The target is a stretch of a BZIP domain-containing protein from Phytophthora, possibly one domain of a longer chain. Proteins of the bZIP family typically pair through long helices and grip DNA.

Target sequence: MERVAAQASDAARLQGENKLLKRAVAIQNQQKEEVQNENNALKQLATQAAEHMKRLEQANYTLRVHLQTSTNAGLGHHLMCTRPSMATHDQALTFTGQGIL

The site runs along helical target residues from K19 to R64. Greasy and small side chains (L20, A24, I27, L42, L45, A46, A49, A50, M53) share it with polar and charged ones, among them R23, Q28, Q31, E38, E57 and N60. The binder is a minibinder of 89 residues, whose helix 1 and helix 2, joined by a loop, both face the target. Everything here, structures and outcomes alike, is computed by a structure prediction model; no one has measured binding.

Starting binder sequence: NDDDDDEDELERALRRRSNRQRVGQMIRVARWLMRLYRRAGDSESRRFLKRPMRYILRRLMRIARNSDDDELVRQVDNARREVERVMSL

This is the structural model for those sequences.
Amino acid sequence: MERVAAQASDAARLQGENKLLKRAVAIQNQQKEEVQNENNALKQLATQAAEHMKRLEQANYTLRVHLQTSTNAGLGHHLMCTRPSMATHDQALTFTGQGIL
Amino acid sequence: NDDDDDEDELERALRRRSNRQRVGQMIRVARWLMRLYRRAGDSESRRFLKRPMRYILRRLMRIARNSDDDELVRQVDNARREVERVMSL
């Protein structure tokens, strides 16, 4: 009698733990999807910022060339202004959805 | 009702973990934007970068406002101060 009651109590406890673990997995899966969507939005925002900065840098360079040509007609003026592309720094950004698990 | 208490505690723990991951990622993106901001050569570029930086701050502050995790709130407050300092440059 005592062993049967102890086994029934263990079974009930394990069933309760199983239910809780299934709930935890469901919550984690939902959170994983939500975080992945958020990370994708953050990645798009960072990419759009980098692309816009690149366009502004190109426009600024073009305007500077025009001003220098119009102002310094004569002696060998120089277009040696080199700017690193902001887009090349995107590779240093480590925001992966999988790193959030 | 004991089952409800266990599920509530589980959900709070998983939310704290999820919020830690979200805040960490937002801070990493904010730091990347601050690097772009410091390197920007003109006010137009800096003005443009303030928009995504402010967006991230609003998201961070919303998470912190709804959190009972003191360490997370402190982490968000530190990030806010850093971003605001950079935007004032």

Each round tries one or more substitutions on the best design so far.

Problem: Position 14 lies in the first half of helix 1, and position 44 near the start of helix 2. Take L14F + E44S: a larger, aromatic side chain at one site, a smaller, uncharged one at the other. What happens to predicted binding?

Solution: The pair is a far poorer predicted binder, so the starting design stays the best so far. There, L14 rests against the target's A24, I27 and Q28, and its backbone hydrogen-bonds to Q31, while E44 only brushes L56. With both substitutions in, the model settles on no reliable placement for either residue. The bulk of phenylalanine may be hard to fit at position 14, but the round cannot separate the two changes.

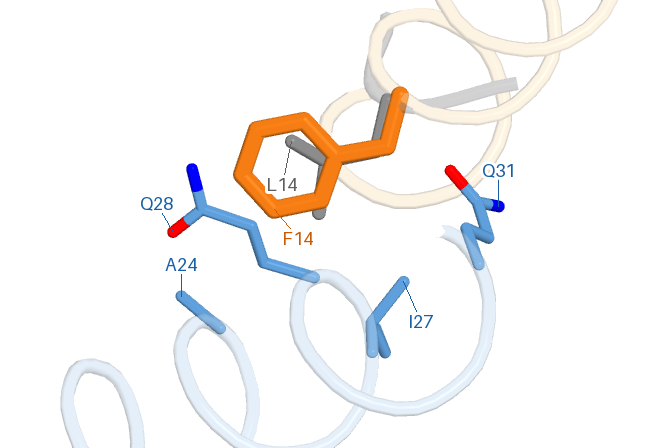
Close-up of L14F, with the old side chain in gray, the new one in orange and the target's A24, I27, Q28 and Q31 in blue. Each close-up shows one of several predicted models, with close polar atoms joined by dashes; the discussion ignores those that don't recur across predictions.

Problem: Q21 sits mid-helix 1. Q21M trades a polar side chain for a greasy one of similar length. Does the swap matter?

Solution: Hardly at all: predicted binding is about level, and the starting design is kept. Q21 has only a marginal contact with the target's I100, and M21 has no lasting contact with the target. With so little touching before or after, there is probably little to win or lose here.

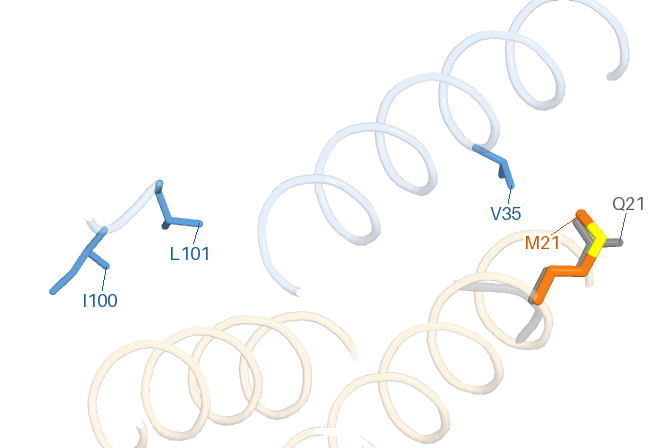
Close-up of Q21M, with the target's V35, I100 and L101.

Problem: L10A + L36M works at two places on helix 1, one near its beginning and one near its end. Alanine is much smaller than leucine; methionine is about as greasy but more flexible. Which way does the prediction move?

Solution: Sharply down. This is a far poorer predicted binder, and the starting design remains the reference. L10 lies against the target's L20, R23 and A24, whereas L36 has no steady partner in that model. Neither new residue gets a trustworthy position. Losing greasy surface at position 10 is a plausible cause, though L36M came along and cannot be cleared.

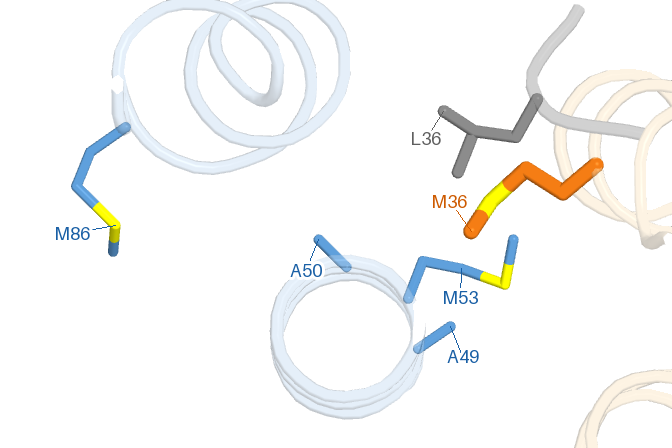
Close-up of L36M, with the target's A49, A50, M53 and M86.

Problem: Now helix 2. F48A strips away an aromatic ring, and in the same round R59Y replaces a positive charge with a neutral ring. How does the design respond?

Solution: It is predicted to diminish binding by a large margin, so the starting design is retained. F48 sits against the target's H52, and R59 forms a salt bridge with E38. Afterwards the model cannot place either residue dependably. The substitutions remove a ring and a charge partner together, and either loss could hurt; their shares stay unknown.

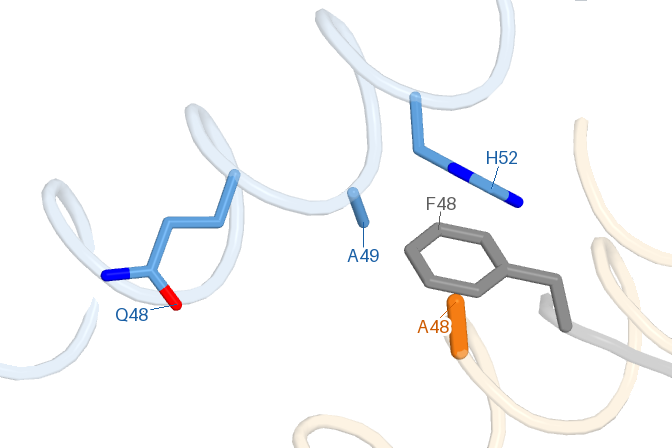
Close-up of F48A, with the target's Q48, A49 and H52.

Problem: W32 lies in the second half of helix 1. W32F, made alone, keeps an aromatic side chain but a smaller one. Is less bulk a gain or a loss?

Solution: A gain: W32F is a better predicted binder and becomes the best design so far. W32 touches the target's A46, A50 and L93; F32 keeps the two alanines and gives up L93. Nearby, the binder's L36 now reaches A50. The smaller ring probably suits the small alanines better, leaving room for its neighbor.

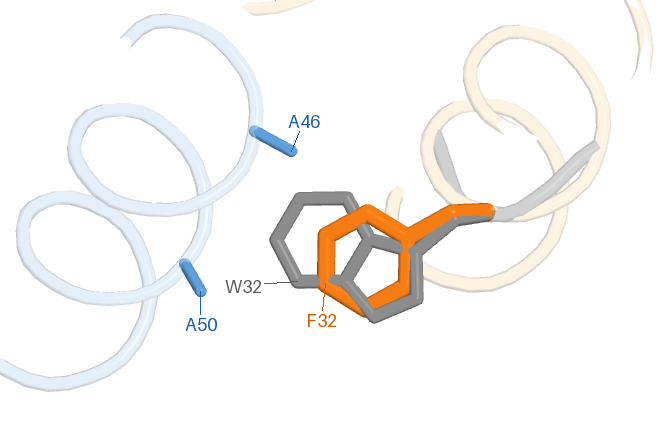
Close-up of W32F, with the old binder laid onto the new pose and the target's A46 and A50 shown.

Problem: Return to position 14, this time with L14Y + R22E. The first substitution brings in a ring with a polar hydroxyl; the second, further along helix 1, reverses a charge. What should we expect?

Solution: A far poorer predicted binder, as it turns out, and the W32F design stays in place. L14 has the same contacts as at the start: A24, I27, Q28 and a backbone hydrogen bond to Q31. R22 lies along V35 and E38 and makes a salt bridge with E38. No dependable placement emerges for Y14 or E22. A glutamate at 22 would put negative charge where the target already has E38, a likely penalty, but the tyrosine may share the blame.

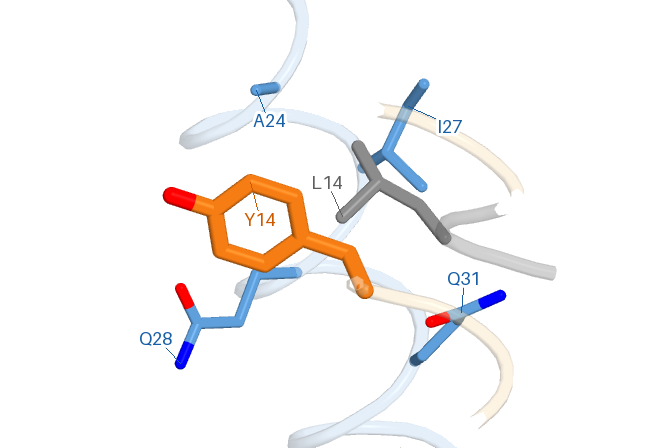
Close-up of L14Y, with the target's A24, I27, Q28 and Q31.

Problem: S18L + L33K makes opposite exchanges on helix 1: small and polar becomes greasy at 18, greasy becomes positively charged at 33. Do they balance out?

Solution: They do not. Together they are predicted to diminish binding greatly, and the best design so far is unchanged. S18 meets the target's Q31, and L33 meets L45. The model finds no reliable seat for the replacements. Putting a charge where a leucine met a leucine is an unpromising trade, although S18L could also contribute.

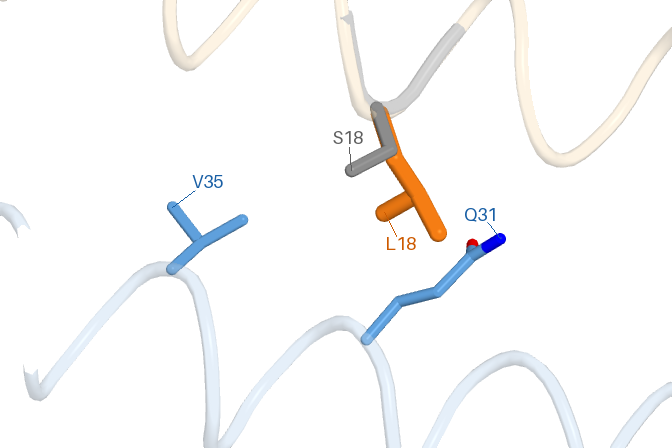
Close-up of S18L, with the variant laid onto the earlier design's pose and the target's Q31 and V35 shown.

Problem: L14E tests position 14 by itself, replacing a greasy side chain with a negatively charged one. How much does that residue's character count?

Solution: Enough to notice: L14E is a poorer predicted binder, though the drop is not among the large ones, and the W32F design stands. E14 still lies against I27 and Q28 and gains a hydrogen bond to Q28, but it loses A24 and the backbone hydrogen bond to Q31. The binder's S18 picks up a hydrogen bond to Q31. The new polar contacts apparently do not repay the cost of a charge beside greasy A24 and I27.

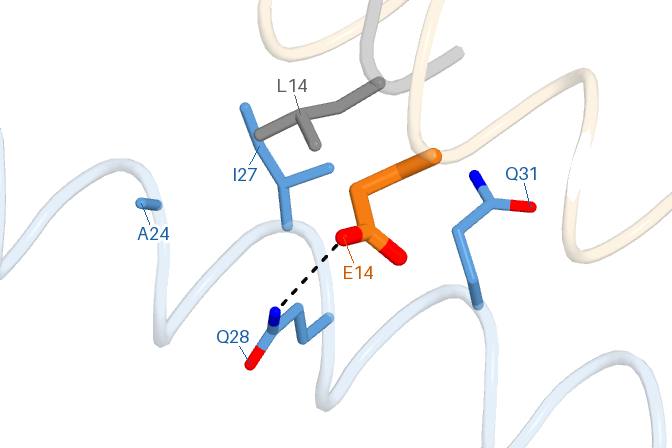
Close-up of L14E, with the target's A24, I27, Q28 and Q31.

Problem: On helix 2, F48Y keeps the ring and adds a hydroxyl. Does that small polar addition change anything?

Solution: Predicted binding holds steady, and F48 is kept. In the current best design F48 rests on the target's A49 and H52, and Y48 does exactly the same. L36 loses its contact with A50. Since the two rings are nearly the same size and shape, similar results are unsurprising.

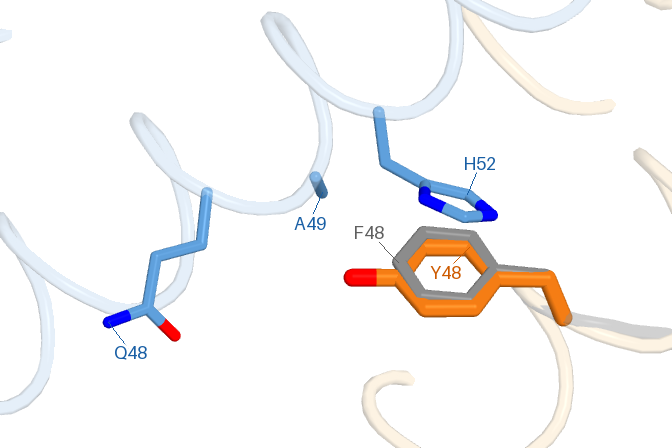
Close-up of F48Y, with the old binder laid onto the new pose and the target's Q48, A49 and H52 shown.

Problem: L14G + R15K removes a whole side chain at 14 and exchanges one positive charge for another at 15. Where does this leave the design?

Solution: Much worse off: it is a far poorer predicted binder, and the W32F design carries on. G14 keeps just a faint touch on Q31 in place of L14's contacts with A24, I27 and Q28. Position 15 grazes Q31 both before and after. Elsewhere, L10 lets go of L20 and S18 of Q31. The missing leucine is the more visible loss, yet R15K was never tried alone.

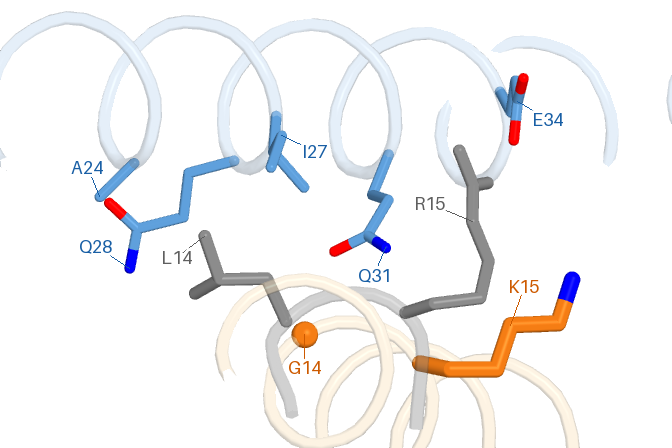
Close-up of L14G and R15K, with the target's A24, I27, Q28, Q31 and E34.

Problem: E44Q, near the start of helix 2, neutralizes a negative charge while keeping nearly the same shape. Does the charge matter here?

Solution: Not measurably to the model: the variant is level with the best design so far, which is retained. E44 has a slight contact with the target's L56, and Q44 meets it more fully. L10, far away on helix 1, loses L20. A modest gain and a modest loss would fit an even result.

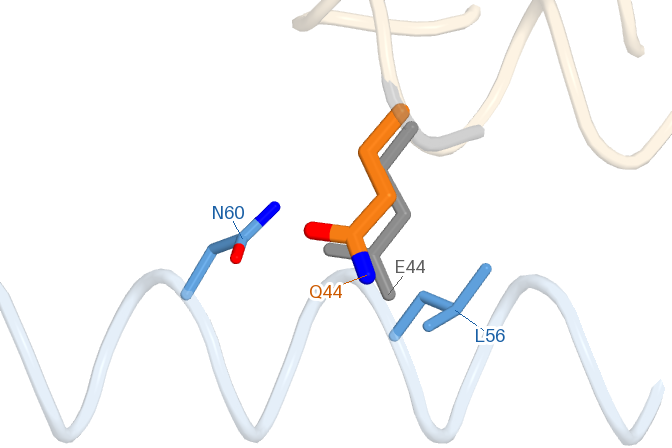
Close-up of E44Q, with the old binder laid onto the new pose and the target's L56 and N60 shown.

Problem: Keep E44Q and add M26E, which puts a negative charge in the middle of helix 1. What does the combination do?

Solution: M26E + E44Q is a poorer predicted binder, so the W32F design is still the one to beat. M26 lies against the target's E38 and L42; E26 instead brings a like charge close to E38. Q44 touches L56 only lightly, and R22 gains a salt bridge with E34. Because E44Q alone leaves the prediction level, suspicion falls on M26E, with repulsion from E38 the likely reason.

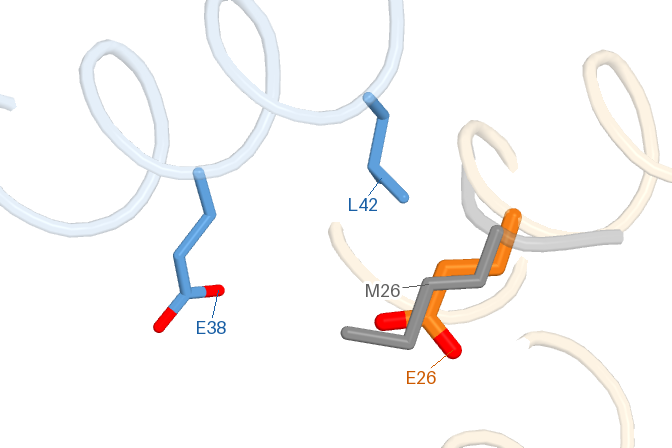
Close-up of M26E, with the target's E38 and L42.

Problem: E7K + R39Y alters charge at both ends of helix 1: negative becomes positive at 7, positive becomes a neutral ring at 39. Is the interface tolerant?

Solution: Far from it; binding is predicted to diminish greatly, and the substitutions are not kept. E7 sits against the target's R23, and K7 reaches both R23 and L20, now with a like charge facing R23. R39's salt bridge with E57 vanishes, and Y39 finds no lasting partner. Q25 and V29 gain I100, while L36 loses A50 and F48 loses A49. Both charge changes look unfavorable, but they cannot be weighed separately.

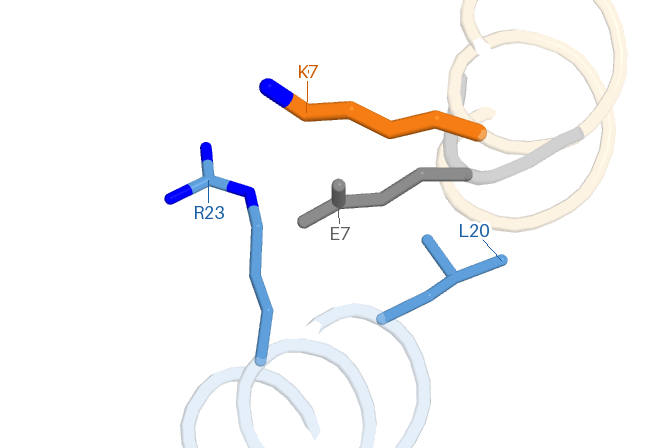
Close-up of E7K, with the old binder laid onto the new pose and the target's L20 and R23 shown.

Problem: L36I + L49V stays greasy throughout but changes side-chain shape, and at 49 size too, with one site on each helix. Is greasiness alone enough?

Solution: Apparently not here: the pair is a poorer predicted binder, and both leucines remain. L36 meets A49, A50 and M53, and I36 drops A50. L49 meets M53, but V49 has no steady contact. R15 gains a salt bridge with E34 and I56 gains L42, without rescuing the prediction. Valine's shorter reach may matter, though the two changes are not separated.

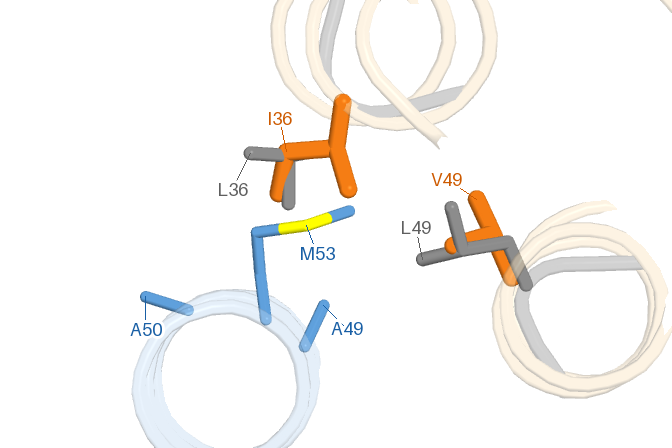
Close-up of L36I and L49V, with the old binder laid onto the new pose and the target's A49, A50 and M53 shown.

Problem: R15F + R22F replaces two positive charges on helix 1 with greasy rings. Does extra aromatic surface make up for them?

Solution: No; this is a far poorer predicted binder, and the arginines stay. R15 only skims Q31, whereas R22 lies along V35 and E38 and forms a salt bridge with E38. The model gives neither phenylalanine a dependable position. Phenylalanine cannot pair with E38's charge, which probably counts against R22F, while R15F's part remains open.

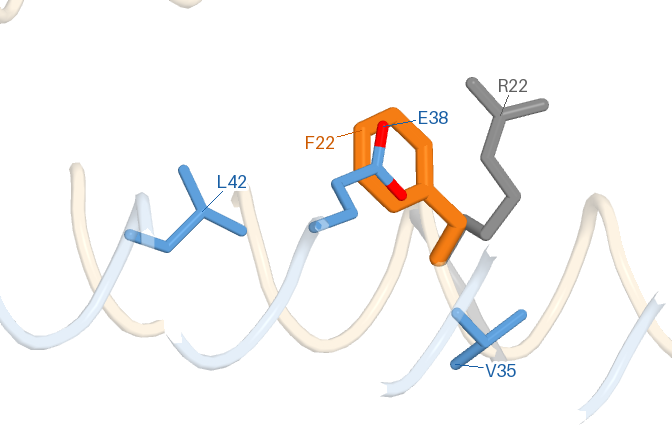
Close-up of R22F, with the variant laid onto the earlier design's pose and the target's V35, E38 and L42 shown.

Problem: D6G + A40I touches the beginning of helix 1 and the loop. Glycine removes a charged side chain; isoleucine enlarges a small one. What follows?

Solution: A large predicted loss of binding, leaving the W32F design as the best so far. D6 has a faint contact with L20, and G6 has none that lasts. I40, by contrast, meets M53 more fully than A40 does. R39 also gains M53, L49 exchanges M53 for A49, and I56 gains L42, while L36 loses A50 and F48 loses A49. These mixed contacts do not explain so large a drop.

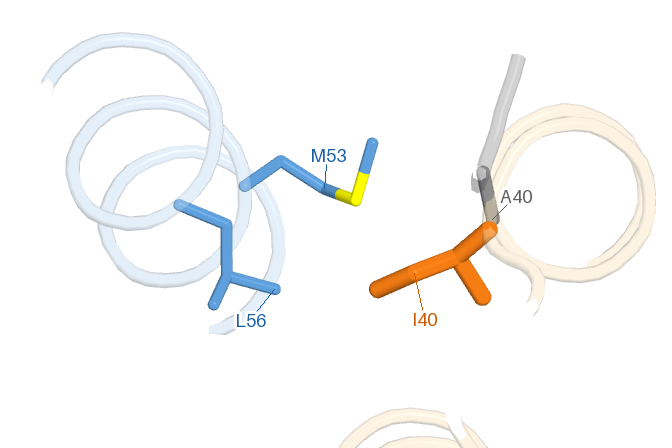
Close-up of A40I, with the target's M53 and L56.

Problem: Q25N + M26Y changes two neighbors in the middle of helix 1. One polar side chain gets shorter; a flexible greasy one becomes a ring with a hydroxyl. Better, worse or level?

Solution: Better: the pair is predicted to boost binding and becomes the best design so far, still with F32. Y26 keeps M26's contacts with E38 and L42 and adds a hydrogen bond to E38. N25 keeps N39 but gives up L42, which V29 now meets. A side chain both aromatic and polar plausibly suits a greasy residue beside an acidic one, though Q25N may also help.

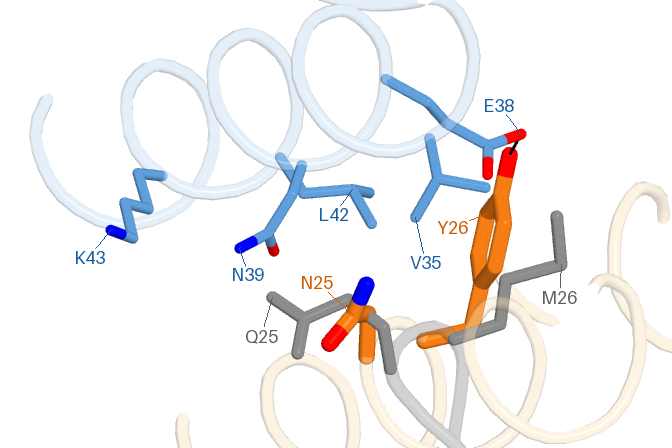
Close-up of M26Y and Q25N, with the target's V35, E38, N39, L42 and K43.

Problem: L10V + D42Y trims a greasy side chain near the beginning of helix 1 and puts a large ring in place of a negative charge in the loop. How does this fare?

Solution: It is a better predicted binder and takes over as the best design so far. V10 keeps L10's contacts with L20 and A24. D42 hydrogen-bonds to N60; Y42 instead lies against E57, N60 and Y61, and its backbone hydrogen-bonds to E57. G41's backbone and S45 also gain hydrogen bonds to E57, and E44 gains one to N60, while L14 loses Q28. Swapping a negative charge for a ring near E57 likely helps, but L10V's share is not isolated.

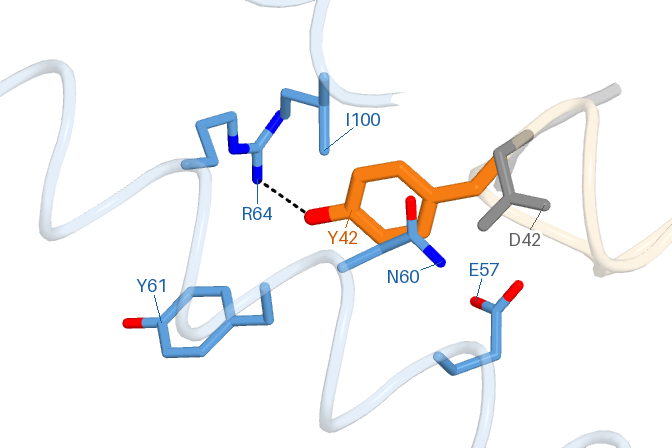
Close-up of D42Y, with the target's E57, N60, Y61, R64 and I100.

That last design is the best overall, and a far better predicted binder than the start. It carries L10V, Q25N, M26Y, W32F and D42Y.

Final binder sequence: NDDDDDEDEVERALRRRSNRQRVGNYIRVARFLMRLYRRAGYSESRRFLKRPMRYILRRLMRIARNSDDDELVRQVDNARREVERVMSL

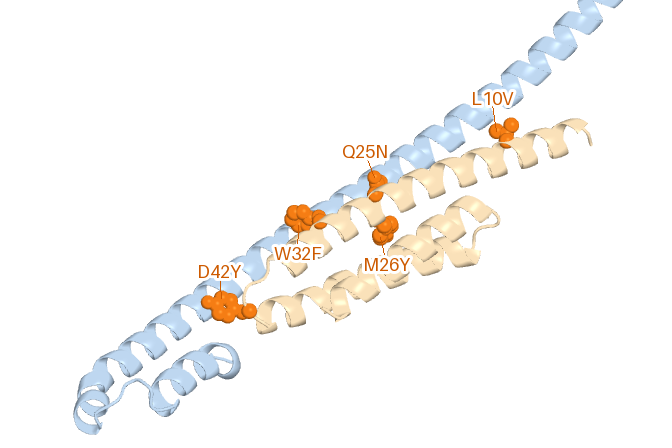
The whole final complex, with the target in pale blue, the binder in pale orange and the side chains that differ from the start as orange spheres.

What, then, does this target want from a binder? The predictions favor a greasy strip on helix 1. Leucine at 14 is the safest choice: glutamate alone is poorer there, and phenylalanine, tyrosine and glycine all fall in rounds with a second change. Position 10 accepts valine in a successful pair, while alanine appears in a failing one. At 32, phenylalanine is favored over tryptophan beside A46 and A50. Leucine looks sensible at 33, 36 and 49, though the evidence there comes only from paired changes.

Around the target's E38, the predictions favor positive or hydrogen-bonding partners: arginine at 22 and 59, and tyrosine at 26. Glutamate at 26 is best avoided, and glutamate or phenylalanine at 22 looks risky. Near E57 and N60, a tyrosine at loop position 42 is promising, with the caveat that it arrived alongside L10V. On helix 2, position 48 takes phenylalanine or tyrosine equally well, and its ring seems worth keeping. Positions 21 and 44 tolerate the single swaps tried, methionine and glutamine, so they offer freedom more than leverage.